A phenylalanine on a short helix near the C-terminus is the landmark of this site on nucleoside 2-deoxyribosyltransferase from Desulfovibrio. Nearby lie two arginines, a largely nonpolar helix face and a loop from earlier in the chain. The binder is a 120-residue nanobody, numbered sequentially rather than by an antibody scheme. Every structure and binding effect here is computed, not measured.

Target sequence: MKIYIAASYKHLHAVRLFQQSLEGDLPGVEILDWTKLATPPADLTPAQRREWMDTDLSGEVFRFCEEACGRADLVVYFGQSGQDAGVEIGLARAAGVPVLGVLGPLEAPGLMLHGSVSLWVRDILEAWACIATLVCCIWREDPRPDFCASCVGEKICNMAPAAPGLEI

Starting nanobody: QVQLQESGGGLVQPGGSLRLSCTASESILGIVEMGWYRQISGKERELVARIIITGGATDYSDSVKGRFTITRDNTKNTVYLQMNSLKRGDTAVYYCNAYRPKRKRFEDIWGQGTQVTVSS

Folding the sequences together gives this model.
């Protein structure tokens, strides 16, 4: 099961701990890990940040994240995040990749973000529990039988495409 | 390590009711499934009822459908089995089970068992 975490850099430590927990306890989980990739230096001026966005290095980061949103079996959104996470959720949705959204404490998602998320959960522990259920019941070679048509499996694995004719 | 503490077993007349409880030593949000199994003397342990902790989907053996109800209370880390219309054939040791991932393996965790005896 390939998992990509769509989140802003403000969530970096939470993303790393969550990814470590998934890989440590869940069999057959592969993390498409953007947290290992290059970041712009923290002390750049606005002009220097724009210049960094045009480098070969930043281009490699962009292509990894773009491809990961389409290659993942599940994208997990950590709320609240910024514009880039919204683009990533849109790319995942267009590729037919299900999105599990962790609602931020005071987050009020707009229509497009709300509609692009397959299942909303209240916190990271619930997201972890959903993923554990999916691995247990759907994404392992010898799943615990027949019970795995749970409401989690239906909302994540059986979701219809957002528009007719989208390719997965 | 998660430990399961069962309670609520005992002696009851046919047609009576009992409520079993199973309390986990940790939050059940890290547990995929909890359930009740029973071992009738001289037989293998069999499923009675189970619940997916995330979402609350339930499953029952045919022999208990309509008579037994499994529920959960995540705030108390507890799963309940309400047993109504008890029959002599329900006499068994009832075991709580939790099923979870740990260190890239799915493991079953078992309680000690509680005796349910249906006798006049």
């Amino acid at each position: 099961m390939k998992i990509y975490i769509a989140a802003s850099y403000k969530h970096l430590h939470a993303v790393r701990l969550f990814q470590q927990s998934l890989e440590g306890d869940l069999p057959g989980v592969e993390i498409l890990d953007w947290t290992k990739l290059a970041t712009p230096p923290a002390d750049l001026t606005p002009a220097q940040r724009r210049e960094w966005m045009d480098t070969d290095l930043s281009g490699e980061v962009f292509r990894f994240c773009e491809e990961a949103c389409g290659r993942a079996d599940l994208v997990v959104y950590f709320g609240q995040s910024g514009q880039d996470a919204g683009v990533e959720i849109g790319l995942a949705r267009a590729a037919g990749v299900p999105v599990l959204g962790v609602l931020g404490p005071l987050e009020a998602p707009g229509l497009m973000l709300h509609g692009s998320v397959s299942l909303w959960v209240r916190d990271i522990l619930e997201a972890w529990a959903c993923i554990a259920t999916l691995v247990c019941c759907i994404w392992r070679e010898d799943p615990r039988p027949d019970f795995c048509a749970s409401c989690v499996g239906e909302k994540i694995c059986n979701m219809a495409p957002a528009a007719p004719g989208l390719e997965i | 390590q998660v430990q399961l503490q069962e309670s609520g077993g005992g002696l009851v007349q046919p047609g009576g009711s009992l409520r079993l409880s199973c309390t986990a030593s940790e939050s059940i949000l890290g547990i995929v499934e909890m359930g009740w199994y029973r071992q009738i003397s001289g037989k293998e342990r069999e499923l009675v009822a189970r619940i997916i902790i995330t979402g609350g989907a339930t499953d029952y053996s045919d022999s208990v459908k309509g008579r037994f109800t499994i529920t959960r209370d995540n705030t108390k880390n507890t799963v309940y089995l309400q047993m109504n219309s008890l029959k002599r054939g329900d006499t068994a040791v009832y075991y709580c089970n939790a099923y979870r991932p740990k260190r890239k393996r799915f493991e079953d965790i078992w309680g000690q068992g509680t005796q349910v005896t249906v006798s006049s």

At the start, the nanobody's I52 and D59 in CDR2 rest on that phenylalanine, target F147. In CDR1, V32 lies on the target helix and E33 pairs with target R144, while CDR3 spans the target loop from D25 to P27 and the helix around C136. Each round makes two mutations in the baseline, the best design so far.

Round 1 tests A57S with Y99R, and the predicted effect on binding is strongly unfavorable. No reliable pose emerges. A57 only grazed target F147, but Y99 lay against target C136 and R144 and hydrogen-bonded to R140. Placing an arginine beside two others plausibly causes repulsion.

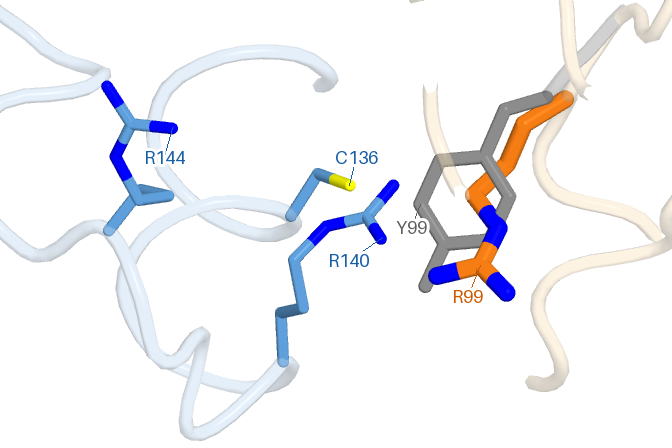
Y99R near target C136, R140 and R144, with the old side chain gray, the new one orange and target residues blue. Dashes in these pictures mark polar contacts in a single prediction; the text follows the consensus of the predictions, so the two can differ.

Versus the baseline, the G55A, F106L variant of round 2 is probably a far weaker binder. It cannot be placed with confidence. The F106 ring covered target P27, V135, C136 and R140, a span leucine may not fill, though alanine could also strain CDR2 at G55.

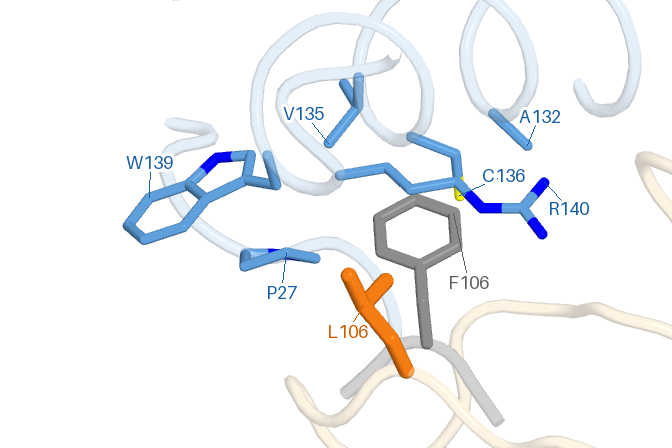
F106L with target P27, V135, C136 and R140.

Round 3 brings I52V and Y99L, with no real change in predicted affinity. V52 still meets target F147, whereas L99 only brushes C136 and R140. The nanobody's D108 loses its salt bridge to target R144 and its E33 gains one to R140, perhaps in compensation. The baseline stays.

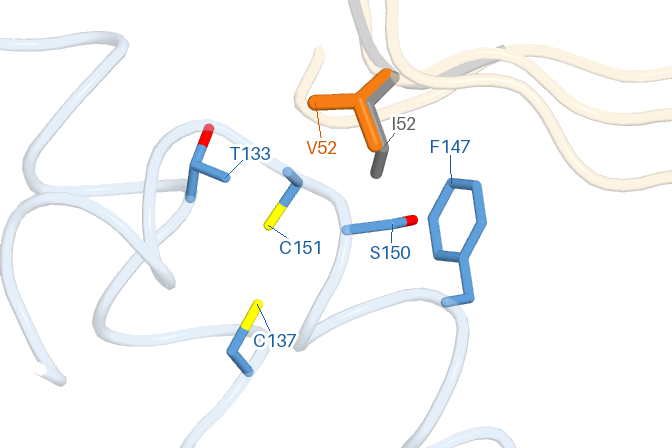
I52V beside target T133 and F147.

For T54I with K104G in round 4, the computed verdict is an improved binder. T54 touched target C130, and the more hydrophobic isoleucine extends that contact to E126 and A129. G104 gives up packing on target P27 but keeps the backbone hydrogen bond to D25, which needs no side chain. Both mutations carry forward.

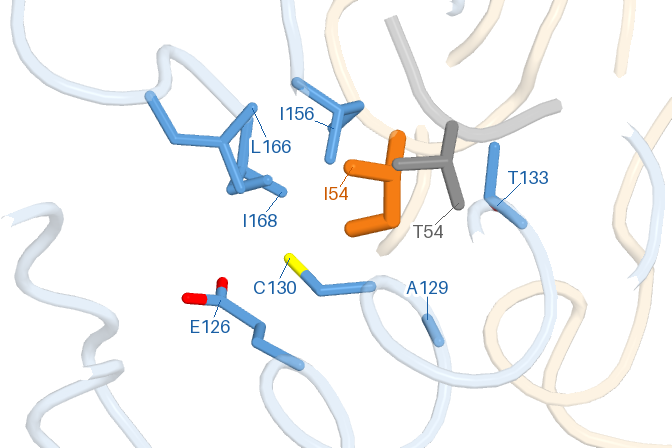
T54I with target E126, A129 and C130.

Predicted affinity following I54V and R103N in round 5 turns out higher. Valine keeps target A129 and trades E126 and C130 for V152 and I168, while the nanobody's N74 gains a hydrogen bond to the I168 backbone. N103 bonds to target D25 through the backbone, as arginine did. The pair enters the baseline, with neither effect isolated.

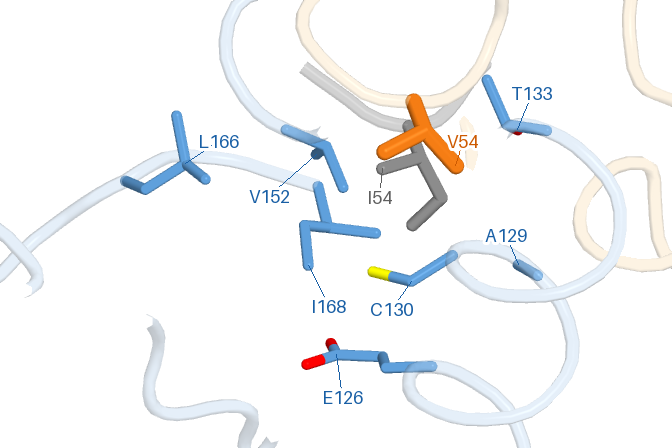
I54V among target A129, C130, V152 and I168.

Round 6 introduces V32I and G104K, and modelled affinity is diminished. I32 keeps target A132 and C136 but loses T133, and the nanobody's Y99 loses its hydrogen bond to target R140. K104 adds packing on target L26 and P27, yet any benefit is outweighed, perhaps because position 32 has little spare room.

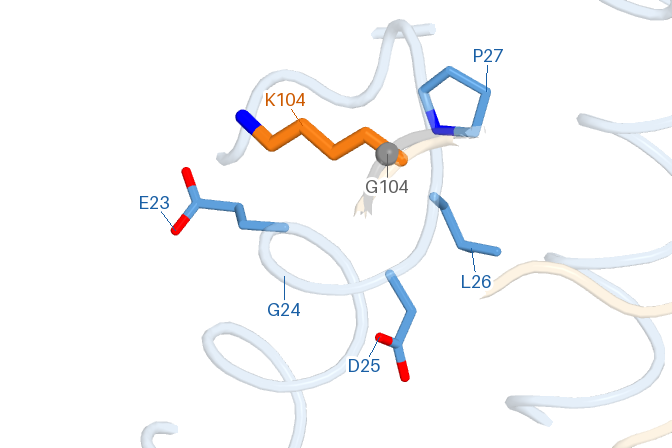
G104K along target G24, D25, L26 and P27.

Round 7 evaluates G55R with F106V, and the prediction is unfavorable. The pose shifts. R55, replacing a glycine with only glancing contacts, reaches target L119 and forms a salt bridge with E126. V106, however, merely skims target P27 and C136, suggesting it is too short to replace the ring.

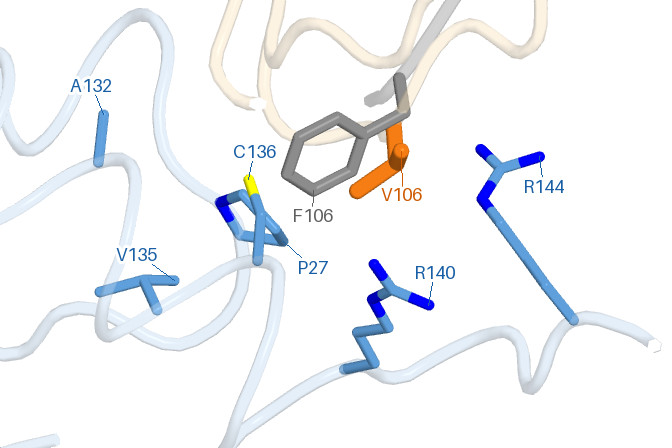
F106V facing target P27, V135, C136 and R140.

Against the baseline, the K102P, G104V variant of round 8 probably binds far more weakly. The model finds no dependable pose. K102 hardly met the target, but G104 made backbone hydrogen bonds to target G24 and D25. Proline and valine both restrict the backbone and may keep CDR3 from adopting that shape.

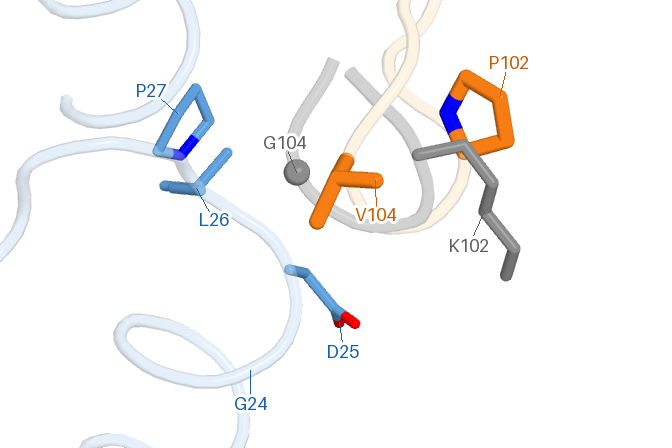
K102P and G104V beside target G24 to P27.

Round 9 pairs I52Y with D59L, for a predicted loss of affinity. Y52 keeps target F147 and adds V152, but L59 leaves F147 and only grazes D146. The nanobody's N74 and Y99 also lose hydrogen bonds, so the bulkier tyrosine may be unsettling the wider fit.

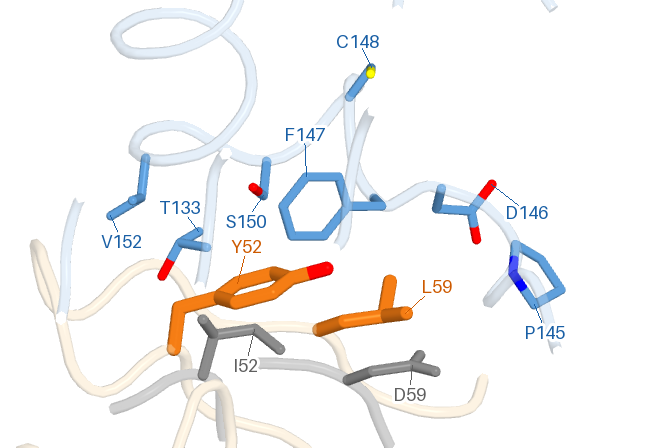
I52Y and D59L around target D146, F147 and V152.

The V54L, G104D variant of round 10 is modelled as an impaired binder. Leucine touches target C130 in place of A129, V152 and I168, and the nanobody's N74 loses its hydrogen bond. D104 keeps the backbone bonds and adds target P27, but brings a negative charge near target D25. Either could be costly.

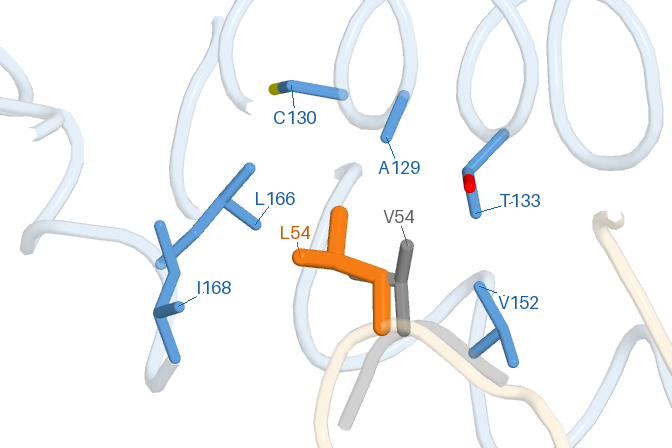
V54L with target A129, C130, V152 and I168.

After Y99L and R105G in round 11, expected affinity is much lower. L99 packs against target C136 and R140 without the tyrosine's hydrogen bond, and position 105 makes only faint contacts before and after. The contacts do not explain so large a drop. Since Y99L was tolerated in round 3, albeit in another background, glycine loosening CDR3 is a possible cause.

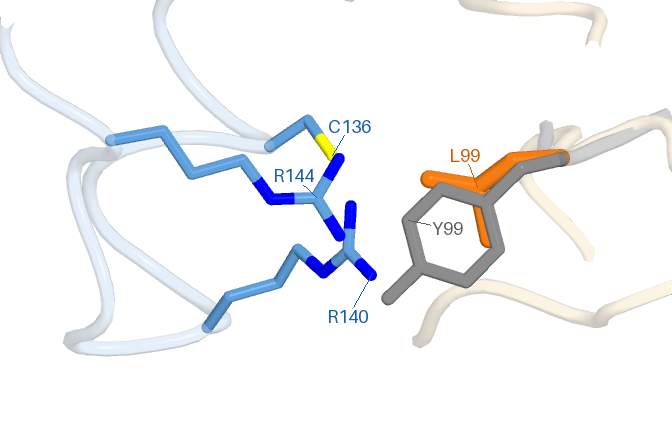
Y99L beside target C136, R140 and R144.

With G30L and M34V in round 12, predicted affinity improves over the baseline. G30 scarcely reached target W128, whereas leucine lies against it, a natural partner for the indole ring. Position 34 has no steady target contact either way, so any effect is presumably indirect. The nanobody's A57 now packs against target F147, although its Y99 loses the hydrogen bond to R140. Both mutations are kept.

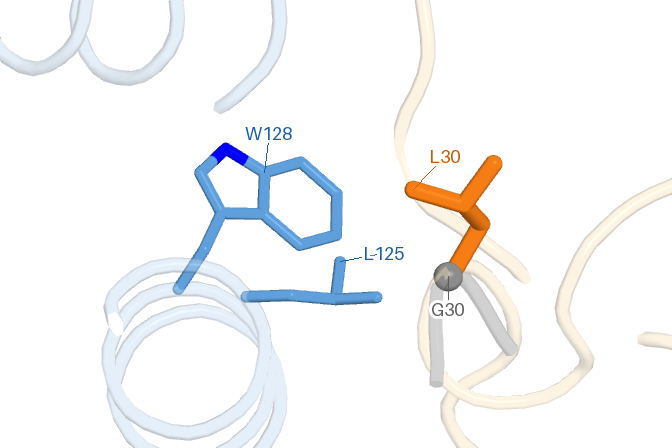
G30L next to target L125 and W128.

Round 13 assesses V32H with V54I, and the computed call is strongly unfavorable. No convincing complex forms. V32 sat against target A132, T133 and C136, and V54 against A129 and C130. Isoleucine at 54 gave a pose in round 4, so the larger, polar histidine is the likelier problem.

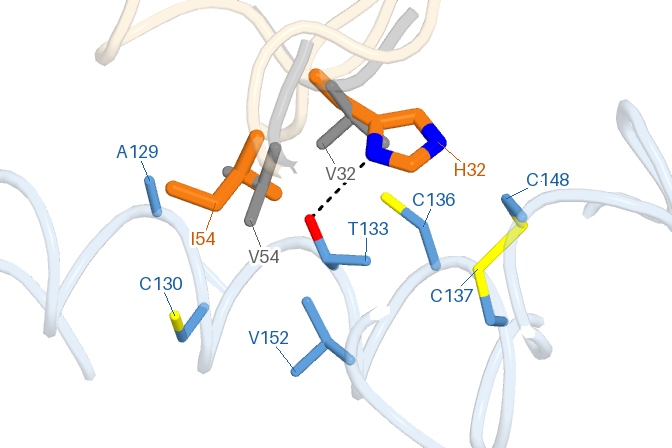
V32H and V54I with target A129, C130, T133 and C136.

Relative to the baseline, the L29A, K102R variant of round 14 is probably the weaker binder. L29 in CDR1 bridged target L125 and A129, and alanine reaches only L125. Position 102 still just brushes target D25, which points to the lost hydrophobic cover.

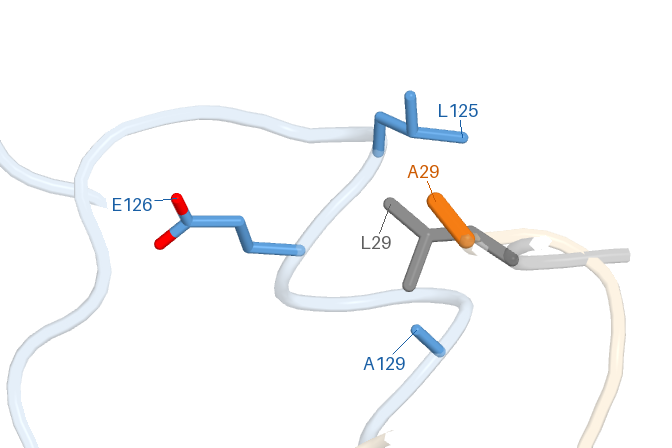
L29A with target L125 and A129.

Round 15 combines L30F and R50Y, and a loss of affinity is predicted. F30 holds target W128 and adds L125. R50 in CDR2, despite the like charges of target R140 and R144, lay along R144, P145 and F147, and tyrosine keeps only R144. The nanobody's A57 and D59 also come off target F147.

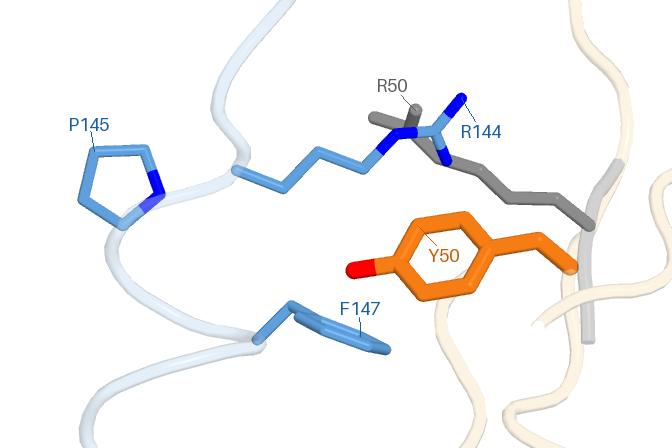
R50Y with target R144, P145 and F147.

For R50M with G104V in round 16, the modelled verdict is an impaired binder. Methionine removes the like charge and keeps target R144 and P145, but positions 50, 57 and 59 again lose F147, hinting that R50 supports this cluster. V104 gains target L26 and P27 while losing the backbone bond to G24.

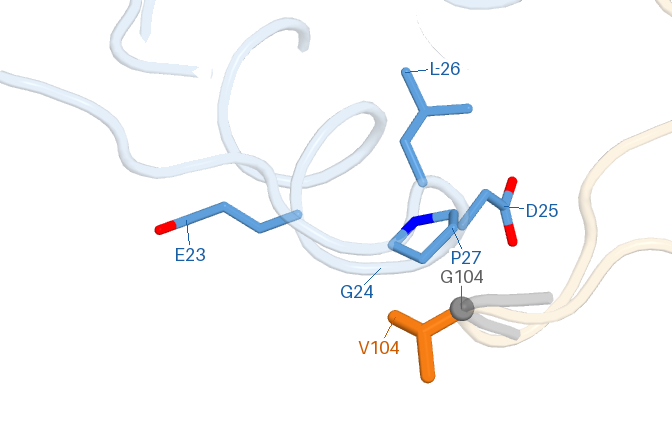
G104V along target G24, D25, L26 and P27.

Predicted affinity following E33R and K102R in round 17 is essentially unchanged. E33 formed salt bridges with target R140 and R144, whereas R33 has no steady partner, and the nanobody's R50, I52 and A57 lose target F147. R102 remains marginal. The contacts do not explain the tie, and the baseline stands.

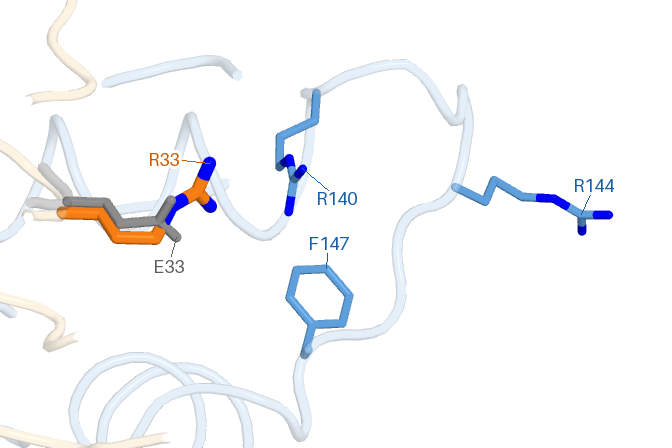
E33R near target R140, R144 and F147.

Under D59Y and P101R in round 18, computed affinity is greatly diminished. The pose is too uncertain to read. D59 rested on target F147, and P101 nestled against L26 and W128. A long, charged arginine seems ill suited to that nonpolar spot, though the tyrosine may contribute.

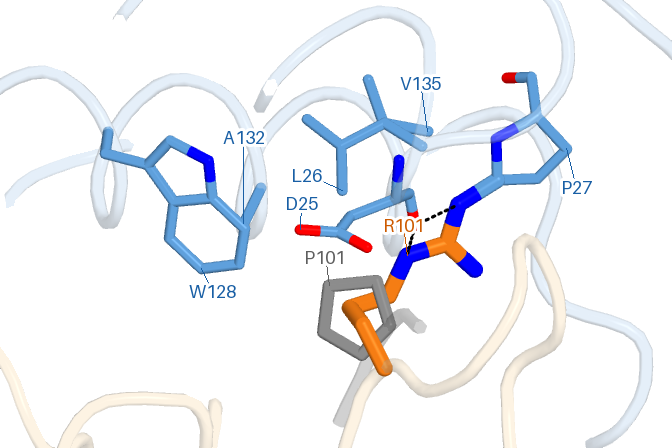
P101R among target D25, L26 and W128.

The best design overall comes from round 12 and differs from the start by G30L, M34V, T54V, R103N and K104G. Its interface is modelled with confidence, and it is predicted to bind far better than the starting nanobody.

Final nanobody: QVQLQESGGGLVQPGGSLRLSCTASESILLIVEVGWYRQISGKERELVARIIIVGGATDYSDSVKGRFTITRDNTKNTVYLQMNSLKRGDTAVYYCNAYRPKNGRFEDIWGQGTQVTVSS

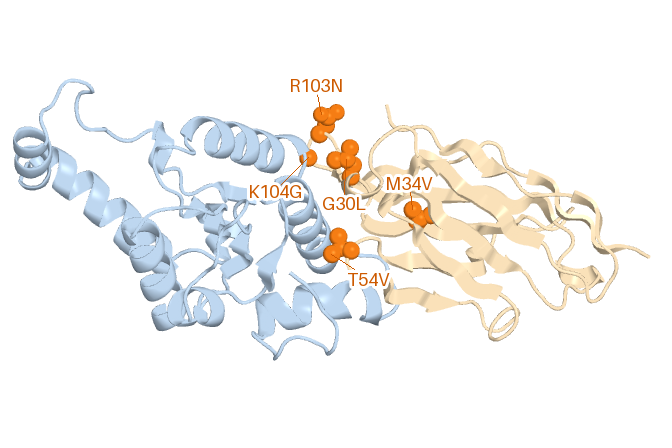
The final complex, with the target pale blue, the binder pale orange and side chains that differ from the start as orange spheres.

Because mutations come in pairs, single-position preferences are inferences. The predictions favor well-fitted nonpolar side chains along the target helix from L125 to C136: leucines at binder positions 29 and 30, valines at 32 and 54, proline at 101 and phenylalanine at 106. Binder position 99 suits tyrosine, with leucine tolerated only in one setting. The target loop at G24 and D25 is held through backbone hydrogen bonds, with binder N103 and G104 the favored pair. Around target F147, the predictions favor keeping binder R50, I52, A57 and D59, although round 17 shows that some of this packing, and the E33 salt bridges, can go without a net predicted cost.

The predictions weigh against shrinking binder residues 29 or 106, enlarging 32, placing arginine at 99 or 101, and stripping or stiffening CDR3 with glycine at 105 or proline at 102. An added contact or salt bridge is not enough when packing elsewhere is lost.